Design review of a nanobody against a DUF1569 domain-containing protein

The target is a DUF1569 domain-containing protein from Bacteroidota: MPFPSIFESETSQQLYTRIDALHPDSSALWGKMNVAQMLAHLCVPYEQIKGENTQPVPWHLKLILKLFVKKSLTNDVPYQKNLPTAPSFLKVNPHDFEKEKTRLKNYIQDIEKMGAENLCQRPSLSLGILNETEWNNMLYKHLDHHLKQFGV

The starting nanobody, numbered sequentially rather than by an antibody scheme, is: QVQLVESGGGLVQAGGSLRLSCAASGFISRNDPRGWYRQAPGKEREFVAAILWSDGSTYYADSVKGRFTISRDNAKNTVYLQMNSLKPEDTAVYYCAVYRRRAPGIPRLDIYWGQGTQVTVSS

The predicted pose of the binder on its target:
């Protein structure tokens, strides 16, 4: 398997170690986010899974997402550095570093506890039903990409 | 900044044809999908057509299938909407759209709009 399984406690512990190496003053190796913004950004897919802070996606956007975006999110290819970030993410107000760090760790734990079977039975917000590998690729790649962005 | 400039709108009789153009410039990937939307007075903006740059696949709202064709000119970074067999109910302001990925790892898209071009189909 090209990525560690986010459904296993060993992977969660490795992620916690990386997250705990972050400081409020950590700097990005690329891009424009500060560390608190990055942590809040990493929480977004988990918010979507749990139905928190989300809005319905119109059918025509779901179509474009499934056809244009889904493969890159769910395949085993790491994201390229410096992918464009929409201006809306750059306008997110500063977040409390410690609060967002704790929130992210709790989300990672929640998905581990939920387990693959429960997650795969749910339709995603915009990509339909995903299998275990697709969910793992999408969630792990996003975490790994931004943790590497901040040198951890 | 993304800049989208539509042209080609106008007045046409029912059964006639028009070709809309949308030139894109600024901070935009040539591989971003393009679309057309329309908005009649007092109604919500609705999807008309989209084209994926990566493989050229096209998609249409049911109300325009068989009558409208979306196409592209990569060299001019321009997308077109050929509208045939026009009906009075096609009367609307037509908007060009570019779909941009919001960020890595997020299954969301933002839509950037042009200023619109009026199409009026008389009976």
């Amino acid at each position: 398997m090209p990525f560690p399984s986010i459904f296993e406690s060993e992977t969660s512990q490795q992620l916690y170690t990386r997250i705990d190496a972050l400081h409020p003053d950590s700097s990005a190796l690329w891009g424009k986010m500060n560390v608190a913004q990055m942590l809040a950004h990493l929480c977004v897919p988990y918010e979507q899974i749990k139905g928190e802070n989300t809005q319905p996606v119109p059918w025509h956007l779901k179509l474009i997402l499934k056809l244009f975006v889904k493969k890159s999110l769910t395949n085993d290819v790491p994201y390229q550095k410096n992918l464009p970030t929409a201006p809306s993410f750059l306008k997110v107000n500063p977040h409390d570093f410690e609060k967002e760090k704790t929130r992210l760790k709790n989300y990672i734990q929640d998905i581990e506890k939920m387990g693959a079977e429960n997650l795969c039975q749910r339709p995603s917000l915009s990509l339909g039903i995903l299998n275990e590998t697709e969910w793992n690729n999408m969630l792990y790649k996003h975490l790994d990409h931004h943790l590497k962005q901040f040198g951890v | 900044q993304v800049q989208l400039v539509e042209s080609g709108g106008g007045l046409v009789q029912a059964g006639g044809s028009l070709r809309l153009s949308c030139a894109a410039s600024g901070f935009i990937s040539r591989n971003d999908p393009r679309g057309w939307y329309r908005q009649a007075p007092g109604k919500e903006r609705e999807f008309v057509a989209a084209i994926l740059w990566s493989d050229g696949s096209t998609y249409y709202a049911d109300s325009v299938k068989g009558r409208f064709t979306i196409s592209r000119d990569n060299a001019k970074n321009t997308v077109y909407l050929q509208m045939n067999s026009l009906k009075p109910e096609d009367t609307a302001v037509y908007y060009c759209a570019v779909y941009r990925r919001r960020a890595p790892g997020i299954p969301r898209l933002d839509i950037y709009w042009g200023q619109g071009t009026q199409v009026t189909v008389s009976s």

All structures and changes in binding described here come from computation, not from measurement.

The Asp110→Val variant, altered in CDR3, seemingly has far lower predicted affinity than the starting design. Asp110 only grazes target Ala86, yet with valine the nanobody cannot be placed reliably on the target. So slight a contact does not explain the loss, though the aspartate may help shape the loop. The starting design remains the current lead.

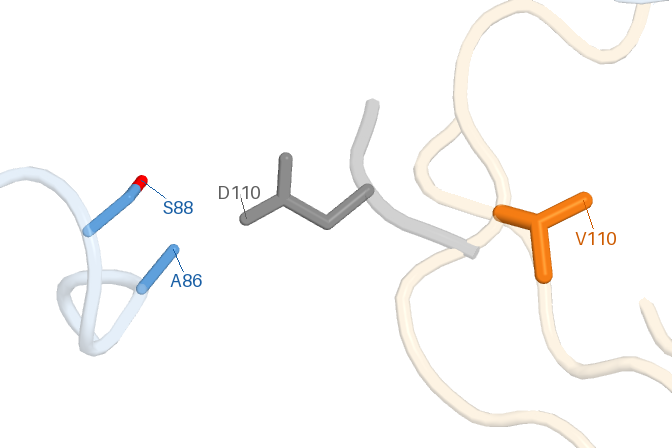
Asp110→Val laid onto the earlier pose, with the old side chain gray, the new one orange, and target Ala86 and Ser88 blue. These views use one predicted model apiece and draw its polar contacts as dashes; the text follows the consensus of the predictions, so the two can differ.

It would seem that Tyr59→Val, in CDR2, leaves predicted affinity higher. The tyrosine lies against target Leu63 and Leu67, whereas valine meets Leu67 and Phe68. Nearby, binder Phe47 gains target Ile64, and binder Leu52 moves from target Leu67 to Phe68. A smaller nonpolar side chain may let this face settle better against the hydrophobic helix. This variant becomes the current lead.

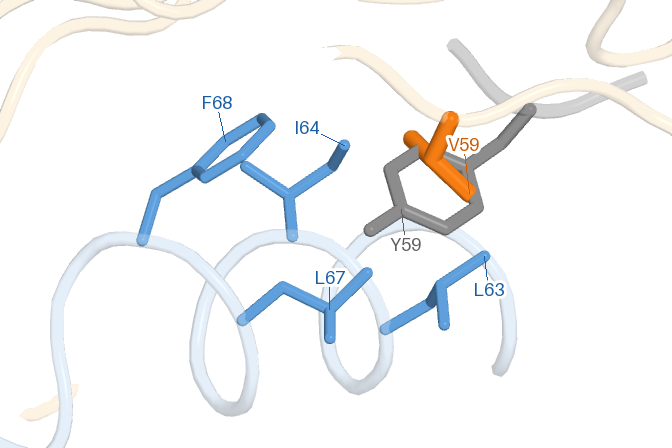
Tyr59→Val beside target Leu63, Ile64, Leu67 and Phe68.

The predicted outcome of Arg102→Trp, in CDR3, is improved engagement of the target. In the current lead, the arginine only skims target Pro84, Thr85 and Ala86. Tryptophan rests against target Val44 and Phe89, hydrogen-bonds to Ser88, and pairs its backbone with that of Ala86. Its broad ring plausibly suits this nonpolar patch better than a flexible, charged chain does. The substitution is carried forward.

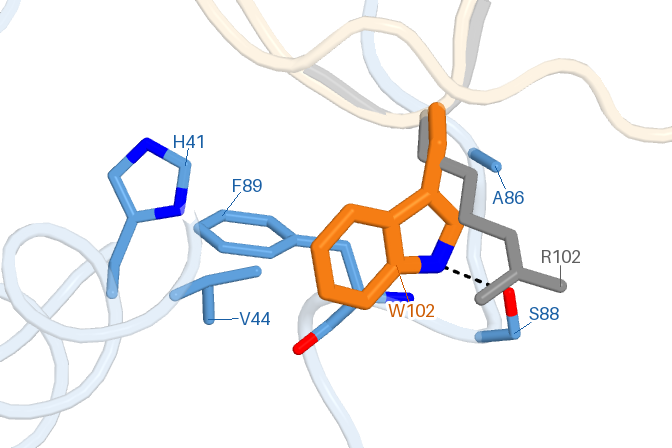
Arg102→Trp among target His41, Val44, Ala86, Ser88 and Phe89.

For Leu52→Lys in CDR2 with Leu109→Tyr in CDR3, the affinity prediction is an improvement over the current lead. Lys52 keeps the contact with target Phe68 and adds a hydrogen bond to its backbone, which a leucine side chain cannot make. Tyr109 retains target Ile64 and Leu65 and extends to Val69. Binder Arg100 also gains a hydrogen bond to the backbone of target Thr85. Either substitution could be responsible, and both are kept.

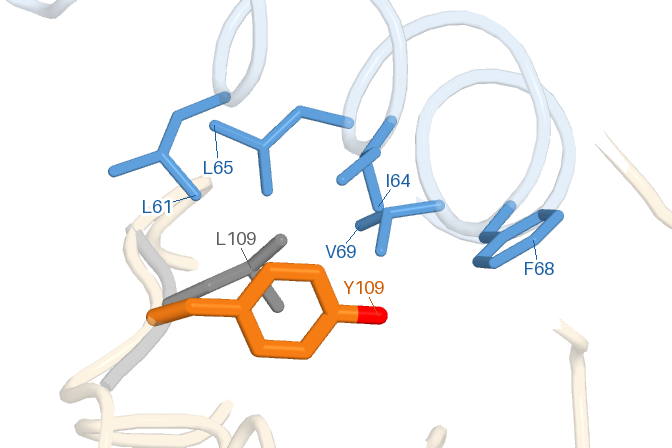
Leu109→Tyr against target Leu61, Ile64, Leu65, Phe68 and Val69.

The variant combining Ser57→Ala in CDR2 with Gly105→Leu in CDR3 appears to have much lower computed affinity than the current lead. Binder position 57 hardly reaches target Phe68 either way. Gly105 sits lightly by target Leu73, Tyr79 and His142, while leucine presses on Tyr79. The loop may need glycine's small size or backbone freedom, although the pairing leaves that unproven. Neither substitution is kept.

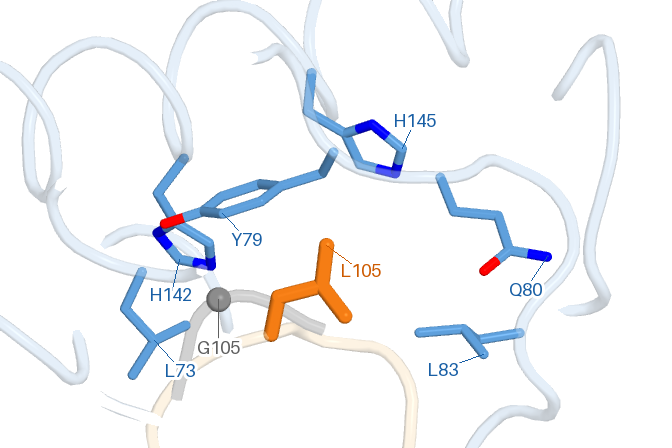
Gly105→Leu near target Leu73, Tyr79, Leu83 and His142.

It would seem that Pro104→Leu with Pro107→Glu, both in CDR3, leaves modelled affinity far lower. Leu104 keeps the backbone hydrogen bond to target His142 but loses the one to His41. Glu107 gives up target Leu73 and forms hydrogen bonds along Ser124 to Leu127, and the nanobody shifts on the target. The added bonds do not rescue the variant, perhaps because the prolines hold the loop in shape.

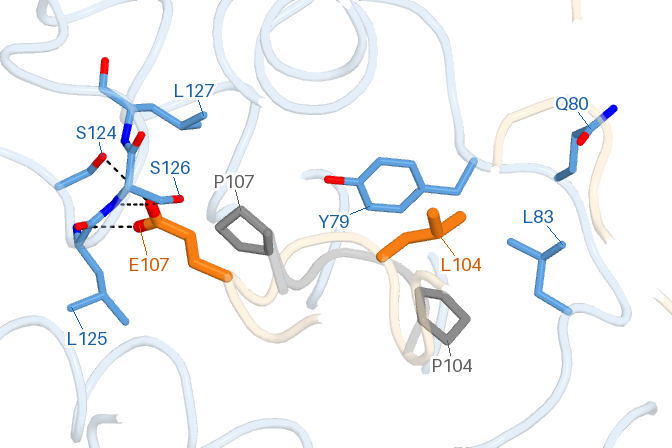
Pro104→Leu and Pro107→Glu with target Tyr79, Leu83 and Ser124 through Leu127.

The expected outcome of Arg101→Lys with Ala103→Pro, also in CDR3, is a large loss of engagement. Lys101 preserves the backbone pairing with target Ala86 but lets go of Val69. Pro103 adds target His41 and Thr85 to alanine's contact with Phe89. Between them, however, binder Trp102 loses target Val44 and its own backbone bond to Ala86, suggesting that the pair unseats a useful neighbour.

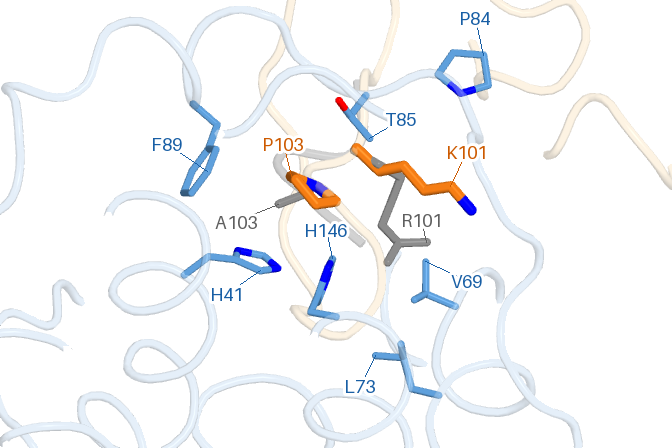
Arg101→Lys and Ala103→Pro with target His41, Val69, Thr85 and Phe89.

For the CDR3 pair Trp102→Lys and Tyr112→Phe, the affinity prediction is a steep decline from the current lead. Lys102 holds the backbone bond to target Ala86 but lacks tryptophan's contacts with Val44, Ser88 and Phe89. Tyr112 only brushes target Pro87, and phenylalanine finds no lasting partner. Losing the tryptophan ring is the likelier cause, though this variant does not isolate it.

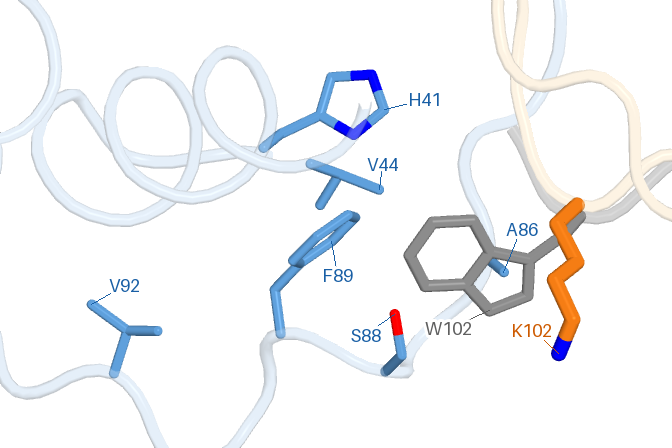
Trp102→Lys among target Val44, Ala86, Ser88 and Phe89.

The variant with Ala50→Trp in CDR2 and Tyr99→Ile in CDR3 seemingly has far lower predicted affinity than the current lead. Binder position 50 still meets target Ile64 and Phe68, and position 99 still meets target Leu61 and Ile64, so the direct contacts offer no explanation. Binder Phe47 and Val59 lose target Ile64 and Leu63 respectively, which might reflect crowding by the bulky tryptophan.

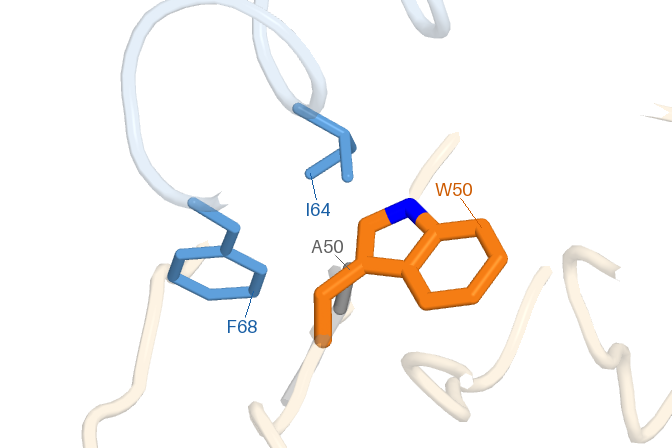
Ala50→Trp beside target Ile64 and Phe68.

It would seem that Arg100→Gln with Trp102→Arg, both in CDR3, leaves computed affinity much lower. Arg100 lies along target Thr85 and Ala86 and hydrogen-bonds to the Thr85 backbone, whereas the shorter glutamine makes no consistent contact. Arg102 retains target Phe89 and the Ala86 backbone bond but loses Val44 and Ser88. The result fits the earlier preference for tryptophan, although both substitutions may contribute.

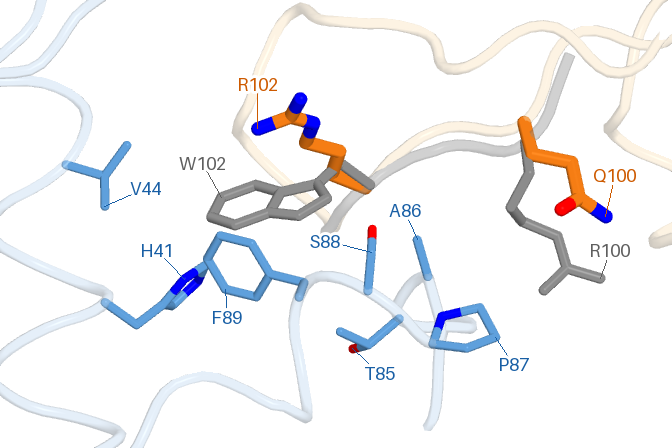
Arg100→Gln and Trp102→Arg with target Val44, Thr85, Ala86, Ser88 and Phe89.

The modelled outcome of Lys52→Thr, in CDR2, is a large loss of engagement. Threonine still touches target Phe68, but the hydrogen bond to that residue's backbone disappears, and binder Val59 loses target Leu67. Threonine is probably too short to reach the backbone as lysine does. Because the substitution comes alone, it supports a role for Lys52 itself.

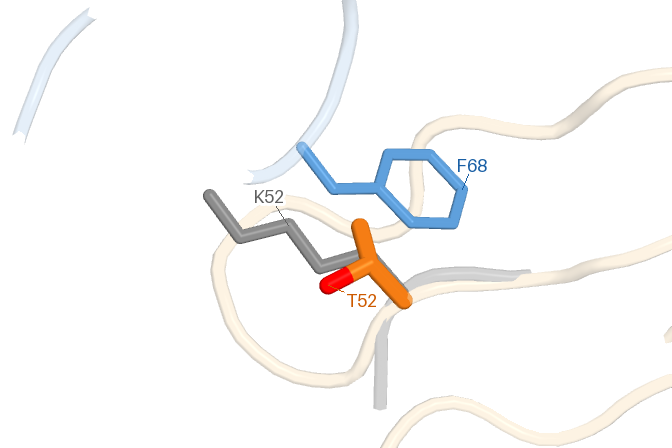
Lys52→Thr next to target Phe68.

For Phe27→Ile, in CDR1, the affinity prediction shows no real departure from the current lead. Phenylalanine makes only glancing contact with target Thr85, and isoleucine has no steady partner. There seems to be little at stake at this edge of the interface, and the current lead keeps Phe27.

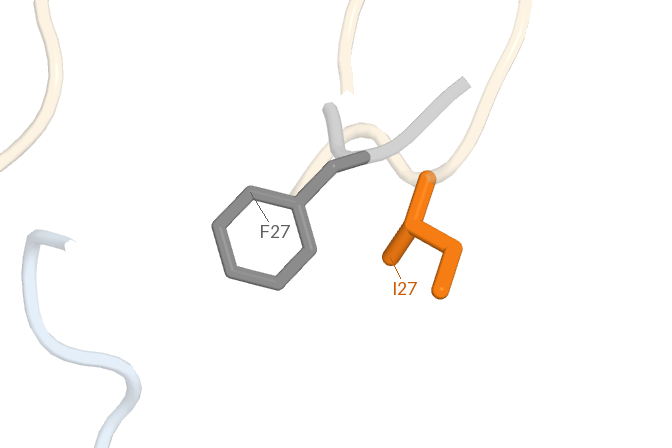
Phe27→Ile, with the old binder laid onto the new pose and no target residue close enough to draw.

The Ile106→Thr variant, altered in CDR3, appears to have far lower predicted affinity than the current lead. Isoleucine nestles against target His41, Val44 and Pro45, while threonine merely grazes His41, Leu73 and His142. Both side chains branch close to the backbone, so the loss probably reflects threonine's smaller size and its polar hydroxyl on a largely nonpolar surface.

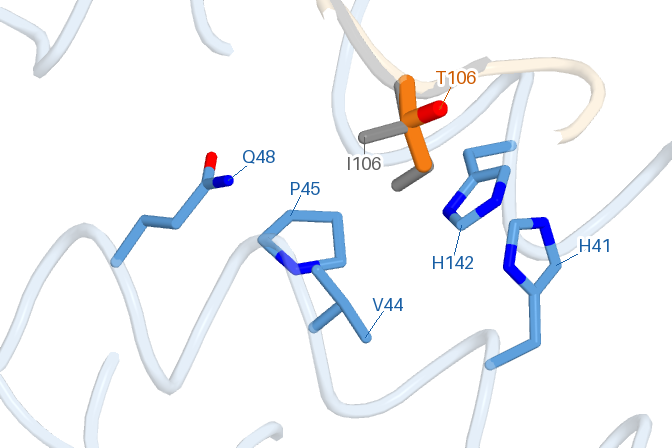
Ile106→Thr facing target His41, Val44, Pro45, Gln48 and His142.

It would seem that Arg101→His, in CDR3, leaves expected affinity about where it was. Arginine contacts target Val69 and pairs its backbone with Ala86, whereas histidine only skims those residues, Pro84 and Thr85. Binder Pro104 also loses its backbone bond to target His41. The contacts do not explain this tolerance, which cautions against treating every modelled hydrogen bond as essential. Arg101 stays.

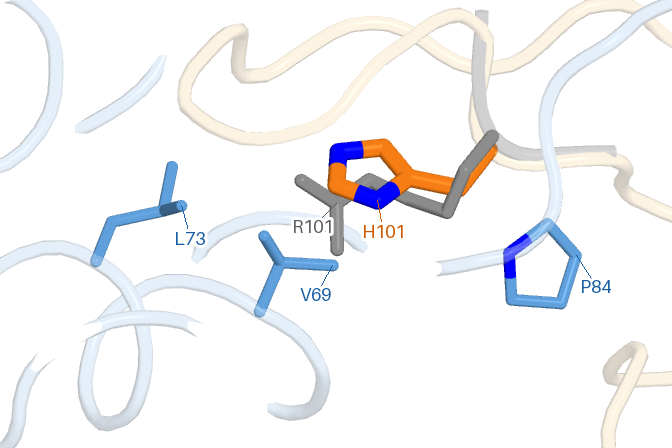
Arg101→His near target Val69, Leu73 and Pro84.

The predicted outcome of Pro107→Phe, in CDR3, is a severe loss of engagement. Proline rests on target Leu73 and Leu127, with a backbone hydrogen bond to Ser126. Phenylalanine instead meets target Pro45, Gln48 and Met138, and the nanobody changes position. The variant containing Glu107 also shifts, so this site seems to favor proline's compact, rigid ring over either charge or hydrophobic bulk.

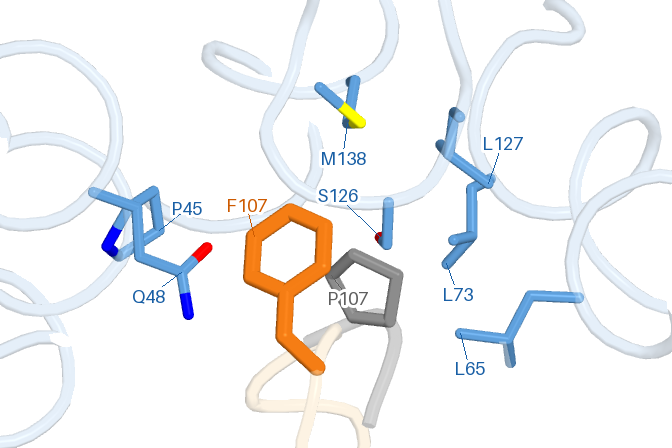
Pro107→Phe among target Pro45, Gln48, Leu73, Ser126, Leu127 and Met138.

For Trp102→Met with Ile106→Glu, both in CDR3, the affinity prediction is a sharp decline from the current lead. Methionine gives up tryptophan's contacts and scarcely reaches target Pro84. Glutamate still meets target His41 and Val44 but loses Pro45, and a charge is probably costly where isoleucine fitted. Both sites look weakened, and their shares of the loss cannot be separated.

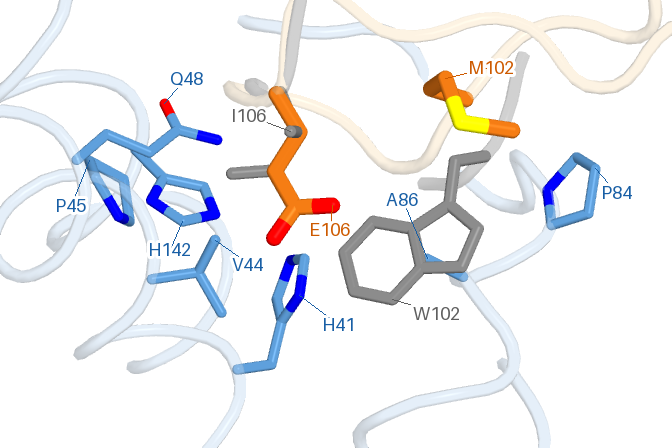
Trp102→Met and Ile106→Glu with target His41, Val44, Pro45, Pro84 and Ala86.

The Ile111→Leu variant, altered late in CDR3, seemingly has about the same computed affinity as the current lead. Both isomers lie against target Leu61, suggesting that this contact is insensitive to where a nonpolar side chain branches. Ile111 is retained.

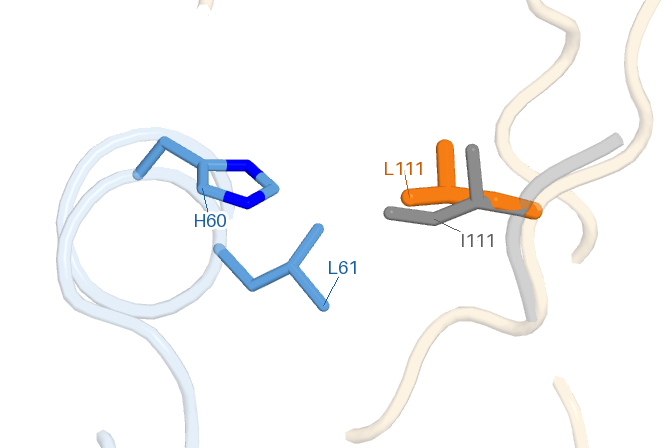
Ile111→Leu beside target His60 and Leu61.

The best design overall carries Leu52→Lys, Tyr59→Val, Arg102→Trp and Leu109→Tyr. Its interface is modelled with confidence, and it is predicted to bind far better than the starting nanobody.

Its sequence is: QVQLVESGGGLVQAGGSLRLSCAASGFISRNDPRGWYRQAPGKEREFVAAIKWSDGSTVYADSVKGRFTISRDNAKNTVYLQMNSLKPEDTAVYYCAVYRRWAPGIPRYDIYWGQGTQVTVSS

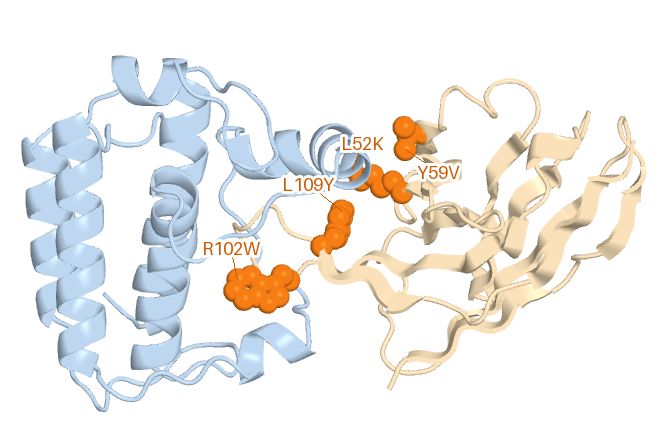
The final complex, with the target pale blue, the binder pale orange and the side chains that differ from the start as orange spheres.

Against this target, the predictions favor a CDR3 that presents nonpolar side chains from a well-defined loop. That means a large aromatic at binder position 102 for target Val44 and Phe89, isoleucine at binder position 106 for target His41, Val44 and Pro45, and proline at binder position 107 for target Leu73 and Leu127. Binder Asp110, which hydrogen-bonds to target Ser88 in the final model, is worth preserving. So are binder Arg100, Ala103, Pro104 and Gly105, though the evidence for them comes only from paired substitutions.

Along the target helix from Trp59 to Val69, the predictions favor a compact nonpolar residue at binder position 59 and a long hydrogen-bond donor, lysine, at binder position 52. Binder Tyr37, Phe47, Ala50, Tyr99 and Tyr109 also cover this helix, but none is tested alone. Binder positions 27, 101 and 111 tolerate the substitutions tried. The changes to avoid, on these predictions, are polar or charged residues at binder position 106, flexible chains in place of Trp102, a short side chain at position 52, and replacement of the CDR3 prolines, even when it brings new contacts.